Biochemist: A glutamate at the end of a short acidic stretch sits in the middle of this site. The target is a bacterial DUF2190 family protein, and the binder is a nanobody.

Target: MNARYWQKGETLDYTATKEAVTNGQVVSLGGRIGVAGNDIAKGETGALHVTGVFIMEKAASVTVTMGAALYFDESEEKITTVAAGNVPAGYAAADAGASDATVLVNIGDPNGAAAEVAAVHDSLALKDTSGKVYDITVSTSGTLTATARE

Starting nanobody: QVQLVESGGGLVQAGGSLRLSCAASRRTIISYPMAWFRQAPGKEREFVAKISKSGLYTTYGDSVKGRFTISRDNAEYLVYLQMDSLKPEDTAVYYCAAEKPDGRDTRDPKNYYWGQGTQVTVSS

In silico complex, binder last:
Amino acid sequence: MNARYWQKGETLDYTATKEAVTNGQVVSLGGRIGVAGNDIAKGETGALHVTGVFIMEKAASVTVTMGAALYFDESEEKITTVAAGNVPAGYAAADAGASDATVLVNIGDPNGAAAEVAAVHDSLALKDTSGKVYDITVSTSGTLTATARE
Amino acid sequence: QVQLVESGGGLVQAGGSLRLSCAASRRTIISYPMAWFRQAPGKEREFVAKISKSGLYTTYGDSVKGRFTISRDNAEYLVYLQMDSLKPEDTAVYYCAAEKPDGRDTRDPKNYYWGQGTQVTVSS
């Protein structure tokens, strides 16, 4: 199977199967976000921007530095710096202060792996505040043991 | 001021259905994520469901997931809670709520403006 060119991909066709979408609304695709380029009635297909820098609502009390990885909080419909439970949105195109209501987001690079699946480890190496390394293991009864590295 | 008026509560047999409504001002409906909470006698207020301003994103408490559906009609300034497969454990006062702009914990009751509540009683 060979690949062939289809389109430039700055916008994608999006079908609003659950609810209607309004122009400028942020739409989660799970692994990234897009911004609706027109009003899209329920069951209709419209344009979704998947590249570009957009002005988006920012979570309260969150300070953002230019280049920081950003995430879309679906329940609040706001941009945050917290990755856990949120959708990769891209990165900050400029600083935003804690009291700013908005942030500039470059959505073309989502910055994100999908939510990381928790790995299962036989042990963990942890460093205390003095720099000493311990190996942490768990017994078959659930007891944690820290063993200093020689 | 944020004003929320619940309706649609009542007595229903286990396995039955009810639809609760929450009326609010246009400004409230278009400005805030909306939620339902419930409080059984002697218990703390429990998160039931939340819907984002756009209506695109919904969240449910574990005990109601799959049985309850939150929706909104921004044109009529209403928020609904469709409750199916009701159980005696669902008996409570149900509150409509609007999320305050600074809500960091979307399930903390202190982050919401509250309606007066409507009683739902599920008989066995």
């Amino acid at each position: 199977m060979n690949a062939r060119y289809w389109q430039k991909g700055e916008t994608l066709d999006y079908t609003a199967t659950k609810e209607a979408v309004t122009n400028g609304q942020v739409v989660s695709l799970g692994g990234r976000i897009g911004v609706a380029g027109n009003d899209i009635a329920k069951g209709e297909t419209g344009a979704l921007h998947v590249t570009g820098v957009f002005i988006m609502e920012k979570a309260a009390s969150v300070t953002v530095t230019m280049g920081a990885a950003l995430y879309f909080d679906e329940s609040e419909e706001k941009i945050t710096t917290v990755a856990a439970g949120n959708v990769p949105a891209g990165y900050a195109a400029a600083d935003a202060g804690a009291s700013d209501a908005t942030v500039l987001v470059n959505i073309g690079d989502p910055n994100g792996a999908a939510a990381e699946v928790a790995a299962v480890h036989d042990s963990l190496a942890l460093k205390d505040t003095s720099g000493k390394v311990y190996d942490i293991t768990v017994s078959t009864s659930g007891t944690l043991t820290a063993t200093a590295r020689e | 001021q944020v004003q929320l008026v619940e309706s649609g509560g009542g007595l229903v047999q286990a396995g039955g259905s009810l639809r609760l409504s929450c009326a609010a001002s246009r400004r409230t409906i278009i400005s805030y994520p909306m939620a339902w909470f419930r409080q059984a006698p002697g218990k703390e207020r429990e998160f039931v469901a939340k819907i984002s301003k756009s209506g695109l994103y919904t969240t449910y408490g574990d005990s109601v997931k799959g049985r309850f559906t939150i929706s909104r009609d921004n044109a009529e300034y209403l928020v609904y809670l469709q409750m199916d497969s009701l159980k005696p454990e669902d008996t409570a006062v149900y509150y409509c709520a609007a999320e305050k702009p600074d809500g960091r914990d979307t399930r903390d009751p202190k982050n919401y403006y509250w309606g007066q509540g409507t009683q739902v009683t599920v008989s066995s």

How do they meet?

Structural biologist: Every structure and outcome here is computed, with no binding measured. Numbering runs sequentially along each chain, without an antibody scheme. That glutamate is target E77, which hydrogen-bonds with S52, S54 and the K53 backbone in the binder's CDR2 loop. Nearby, binder L56 rests against target E19, V21 and Q25.

Biochemist: We'll call the best design so far the parent. What about the binder changes I29->F and K50->H?

Structural biologist: I29, in CDR1, has no stable target contact, while K50, in CDR2, forms a salt bridge with target E76. This variant is predicted to bind far more tightly and becomes the parent. H50 lies against target S75, F29 still makes no lasting contact, and both the salt bridge and a hydrogen bond from binder S54 to target Q25 are gone. These contacts don't explain the gain, and neither change can be credited alone.

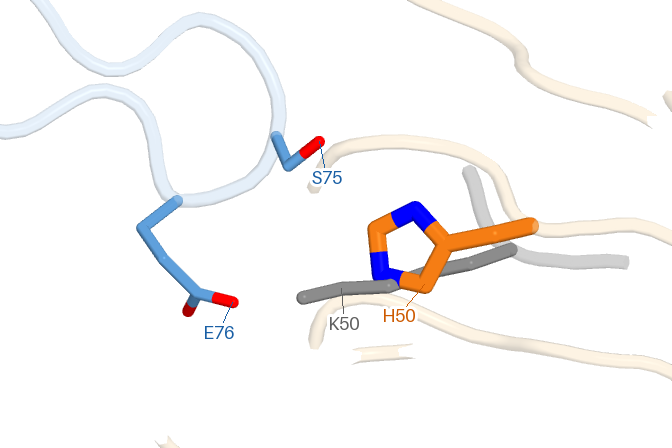
K50->H beside target S75 and E76, with the old side chain gray, the new one orange and target residues blue. In every panel, a dashed line is a polar contact in that particular model; the description keeps to bonds found in a majority of the models.

Biochemist: How about S52->N with T106->N?

Structural biologist: S52 nestles against target E77 as it hydrogen-bonds to it, and T106, in CDR3, grazes target S75 and E76. Predicted binding is much weaker, so the parent stays. The variant has no reliable placement on the target, leaving no new contacts to read. Asparagine can hydrogen-bond too, but may be too long for serine's space.

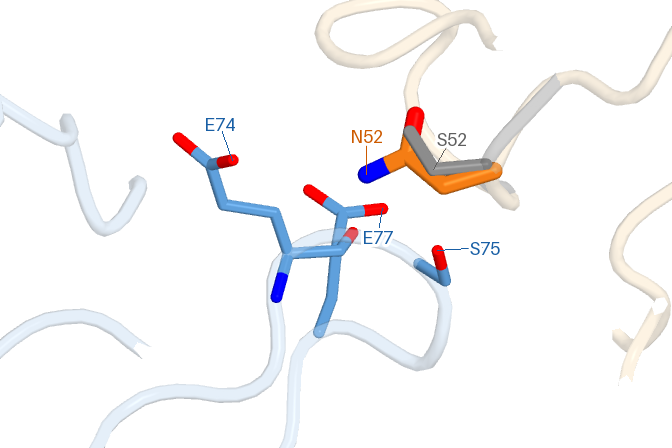
S52->N overlaid on the parent's pose, near target E74, S75 and E77.

Biochemist: And S52->T with Y57->H?

Structural biologist: Alongside S52's bond to target E77, this involves Y57 in CDR2, which hydrogen-bonds to the backbone of target V26 and S28 and lies against S28, F72, E74 and E77. The variant is predicted to bind far more weakly, with no dependable pose. Histidine may fall short of that backbone, and threonine's extra methyl may crowd the glutamate.

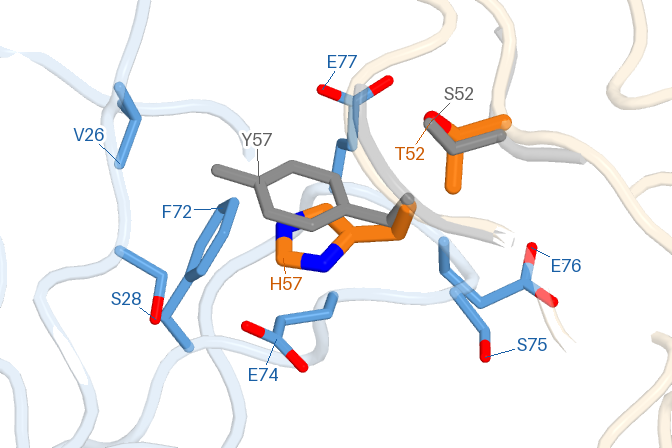
Y57->H and S52->T on the parent's pose, with target V26, S28, F72 and E77.

Biochemist: What do S52->K and Y57->I do?

Structural biologist: They replace the same two neighbours of target E77. Predicted binding is again much weaker, and the placement is uncertain. Lysine complements an acidic patch in charge but probably needs more room, while isoleucine has neither tyrosine's flat ring nor its hydroxyl.

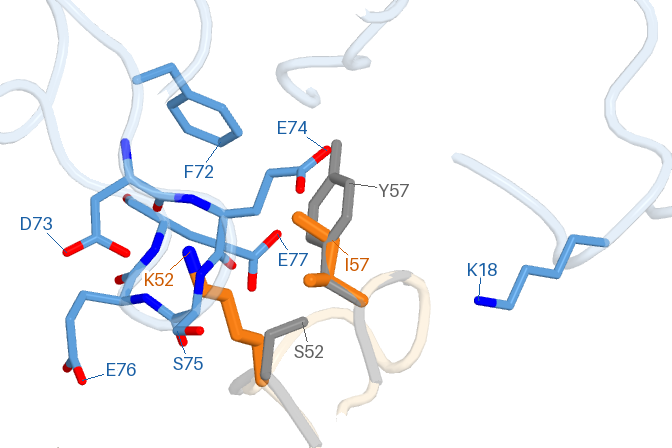
Y57->I and S52->K on the parent's pose, near target F72, E74 and E77.

Biochemist: What about K53->R with T106->S?

Structural biologist: K53 forms a salt bridge with target E57 besides its backbone bond to E77, while T106 only skims the target. The pair is predicted to bind much more weakly, without a trustworthy pose. Arginine keeps the charge, so its broader tip may fit poorly, though the change at 106 could contribute.

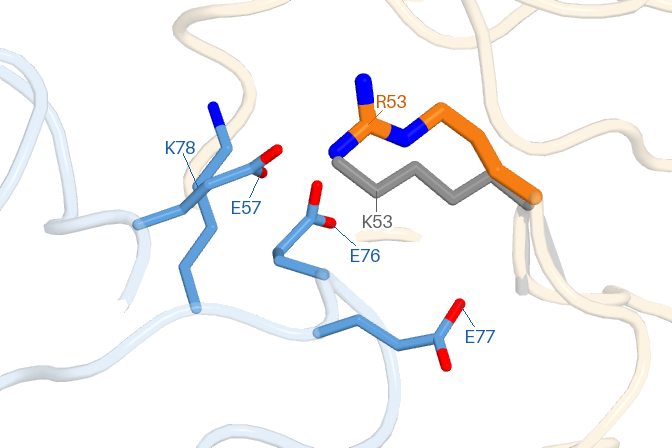
K53->R on the parent's pose, near target E57 and E77.

Biochemist: And K53->R with D102->F?

Structural biologist: K53 pairs with target E57, and D102, in CDR3, just brushes target A60. Predicted binding is far weaker, with the new contacts unresolved. Two losses sharing arginine cast suspicion on it, but neither isolates it.

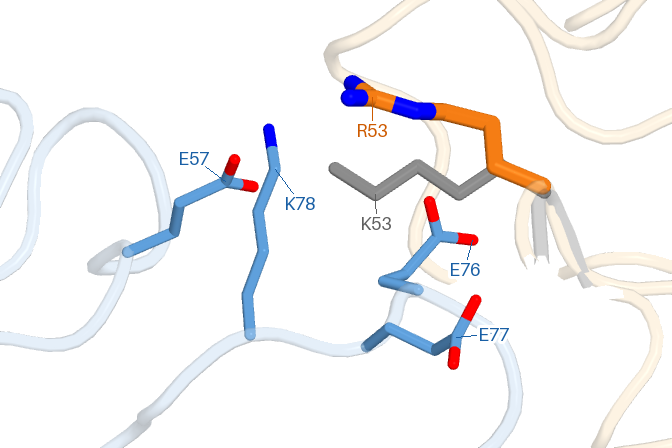
K53->R on the parent's pose, among target E57, E76, E77 and K78.

Biochemist: How does S52->L with E99->H fare?

Structural biologist: S52 bonds to target E77, while E99, in CDR3, sits near the like charge of target E76. This variant is predicted to bind far more weakly and cannot be placed reliably. Leucine cannot replace serine's hydrogen bond, which may outweigh any relief of repulsion at 99.

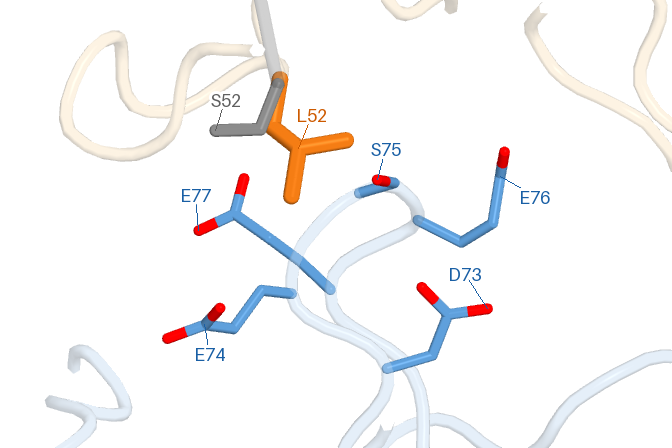
S52->L on the parent's pose, beside target D73 through E77.

Biochemist: What of Y57->Q with T106->S?

Structural biologist: Y57 spans the target's V26 and S28 backbone and F72, whereas T106 hardly reaches S75 and E76. Predicted binding is much weaker, with no clear pose. Losing the well-packed ring seems the likelier cause, since glutamine offers hydrogen bonds but no aromatic face.

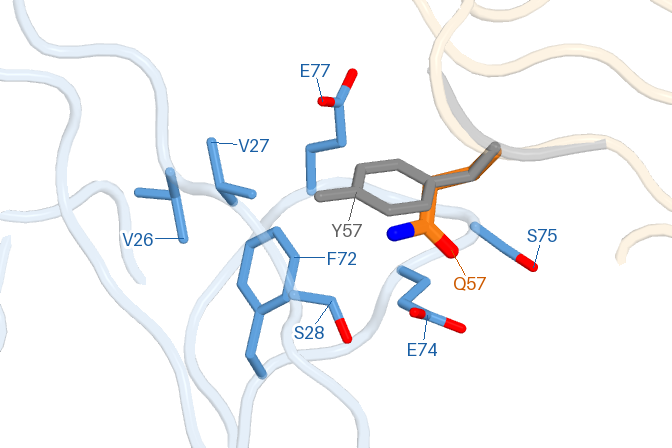
Y57->Q on the parent's pose, with target V26, S28 and F72.

Biochemist: And S52->H with D102->L?

Structural biologist: The serine engages target E77, and the aspartate lightly touches target A60. The variant is predicted to bind far more weakly. Its placement is unsettled, but a ring at 52 may be too bulky, and leucine also removes a charge from CDR3.

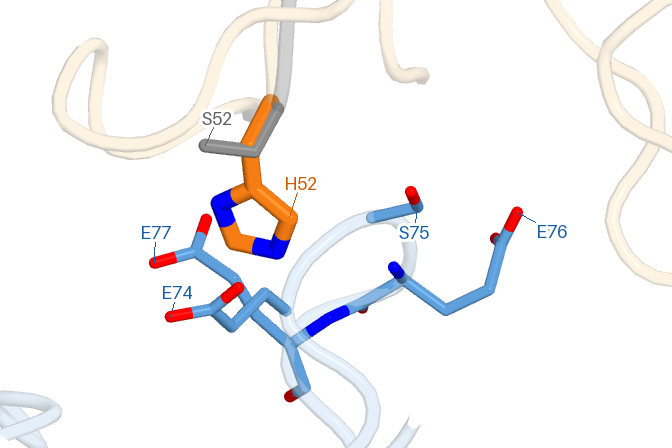
S52->H on the parent's pose, beside target E74 through E77.

Biochemist: What happens with K53->S and Y57->R?

Structural biologist: K53 supplies the salt bridge to target E57, and Y57 the bonds to target V26 and S28. Much weaker binding is predicted, with no credible pose. Serine cannot form that bridge, and flexible arginine probably imitates tyrosine's packing poorly.

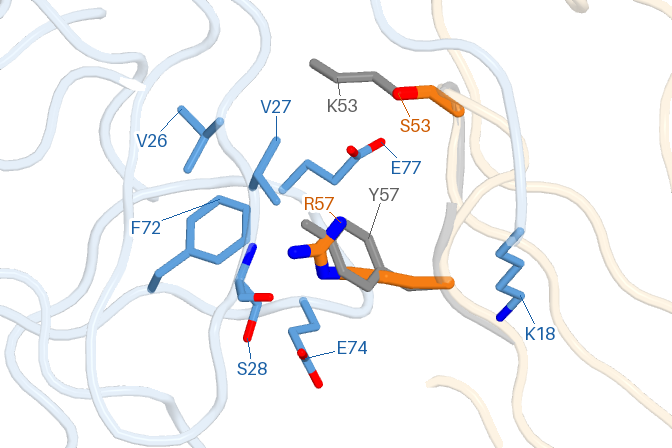
Y57->R and K53->S on the parent's pose, with target V26, S28, F72 and E77.

Biochemist: How about S31->N with P33->H?

Structural biologist: Both are in CDR1, where S31 has no persistent target contact and P33 grazes target S75 and E76. This variant is predicted to bind more tightly and becomes the parent. H33 hydrogen-bonds to the backbone of target E76 and presses against E76 and E77. N31 gains no stable contact, and binder K53 loses its backbone bond to E77. Histidine offers a hydrogen-bond donor that proline lacks, a plausible reason for the gain, though the changes aren't separated.

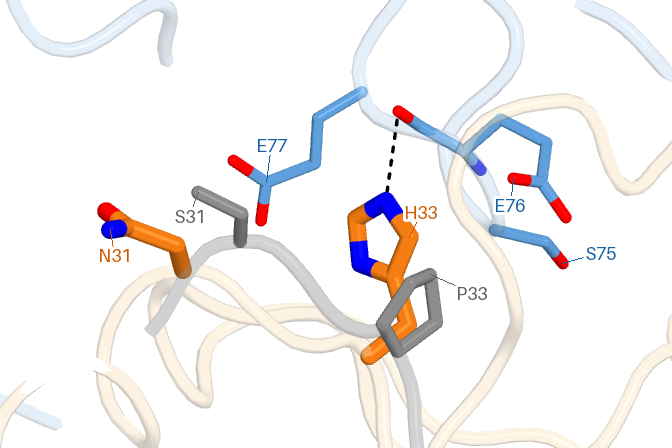
P33->H and S31->N, with target S75, E76 and E77.

Biochemist: What about S52->Y with P101->E?

Structural biologist: S52 still bonds to target E77, and P101, in CDR3, only brushes target K78 in this parent. Predicted binding is far weaker, and the pose is uncertain. Tyrosine probably overfills the serine's space, while glutamate adds negative charge near an acidic surface.

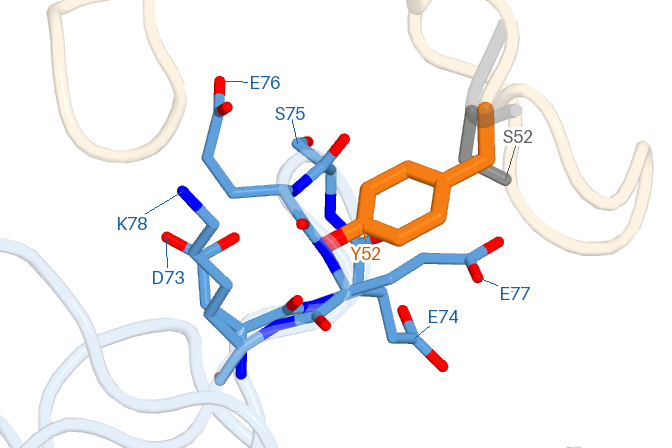
S52->Y on the parent's pose, beside target D73 through K78.

Biochemist: And D102->F with R104->M?

Structural biologist: D102 skims target A60, while R104, also in CDR3, hydrogen-bonds to the A60 backbone and to target S61. The variant is predicted to bind much more weakly, with no reliable placement. Methionine cannot donate those bonds, and phenylalanine may disturb the loop.

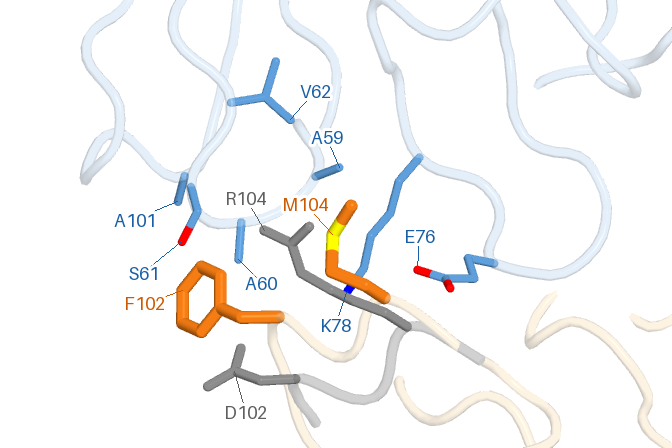
D102->F and R104->M, near target A60, S61 and K78.

Biochemist: What do H33->P and D102->F give?

Structural biologist: H33 bonds to the backbone of target E76, and D102 lies at the edge of target A60. Predicted binding is far weaker, with no settled pose. Restoring proline removes that hydrogen-bond donor, but earlier parents docked with proline there, so phenylalanine may share the blame.

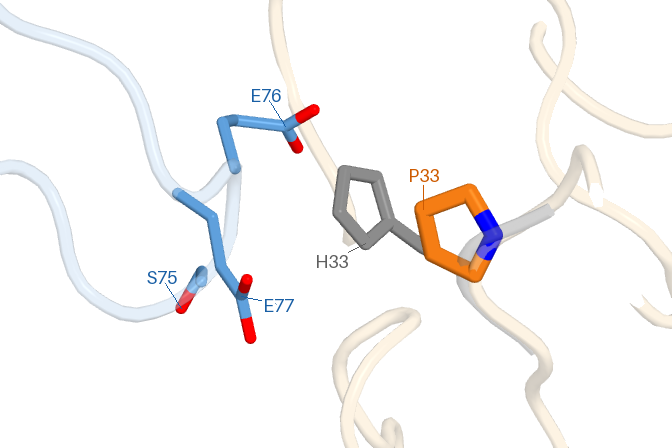
H33->P on the parent's pose, with target S75, E76 and E77.

Biochemist: How about H33->R with H50->K?

Structural biologist: H33 lies against target E76 and E77, and H50 against target S75. This pair is predicted to bind far more weakly, and its contacts can't be assigned. Compact rings may suit this acidic stretch better than long, positively charged chains do.

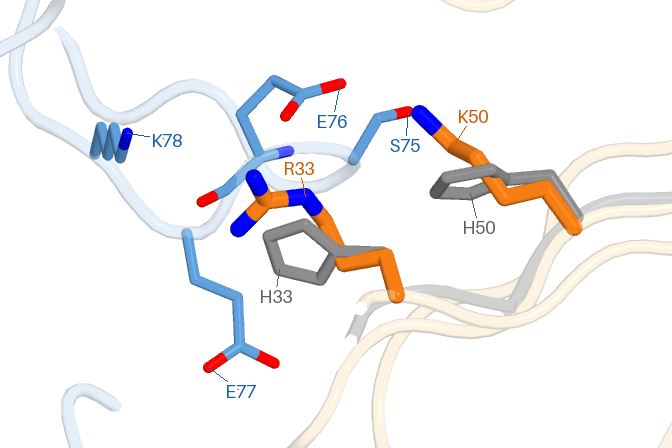
H33->R and H50->K on the parent's pose, beside target S75 through K78.

Biochemist: And H33->M with Y57->P?

Structural biologist: Both old residues hydrogen-bond to target backbone, H33 at E76 and Y57 at V26 and S28. Predicted binding is much weaker, without a dependable pose. Neither new side chain can donate such bonds, and proline may also distort CDR2.

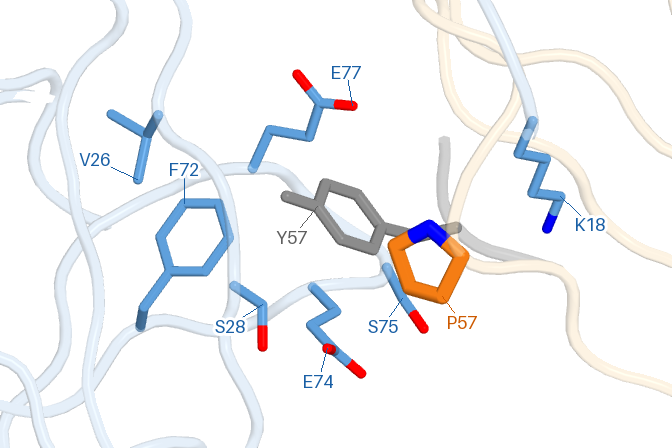
Y57->P on the parent's pose, near target V26, S28 and F72.

Biochemist: What about Y57->R with R104->Y?

Structural biologist: Y57 holds target V26 and S28, and R104 reaches target A60 and S61. The variant is predicted to bind far more weakly, its placement unresolved. Swapping these side chains probably spoils the hydrogen-bond geometry at both patches.

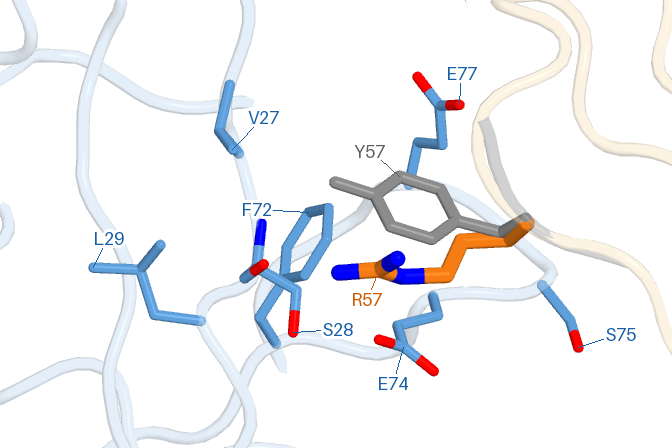
Y57->R on the parent's pose, near target S28, F72 and E74.

Biochemist: Which design comes out best overall?

Structural biologist: The one carrying I29->F, S31->N, P33->H and K50->H. It is predicted to bind far more tightly than the start, with a confidently modelled interface.

Final nanobody: QVQLVESGGGLVQAGGSLRLSCAASRRTFINYHMAWFRQAPGKEREFVAHISKSGLYTTYGDSVKGRFTISRDNAEYLVYLQMDSLKPEDTAVYYCAAEKPDGRDTRDPKNYYWGQGTQVTVSS

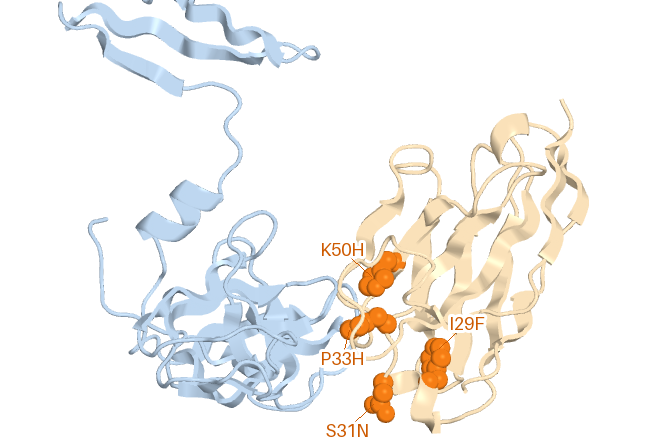
The final complex, with the target pale blue, the binder pale orange and side chains that differ from the start as orange spheres.

Biochemist: So what does this target want from a binder?

Structural biologist: The predictions favor an interface centred on CDR2. Small hydroxyl side chains at binder 52 and 54 bond to target E77, lysine at 53 pairs with target E57, and leucine at 56 covers target E19, V21 and Q25. Tyrosine at 57 provides both packing against target F72 and bonds to the neighbouring strand. Around that core, they favor histidines at binder 33 and 50 against target S75 to E77, and arginine at 104 for target A60 and S61.

They disfavor enlarging binder S52, replacing K53 or Y57, putting hydrophobic residues at 102, or adding positive charge merely because the site is acidic. Every variant carries two changes, so these preferences for single positions remain inferences, best supported at 52 and 57.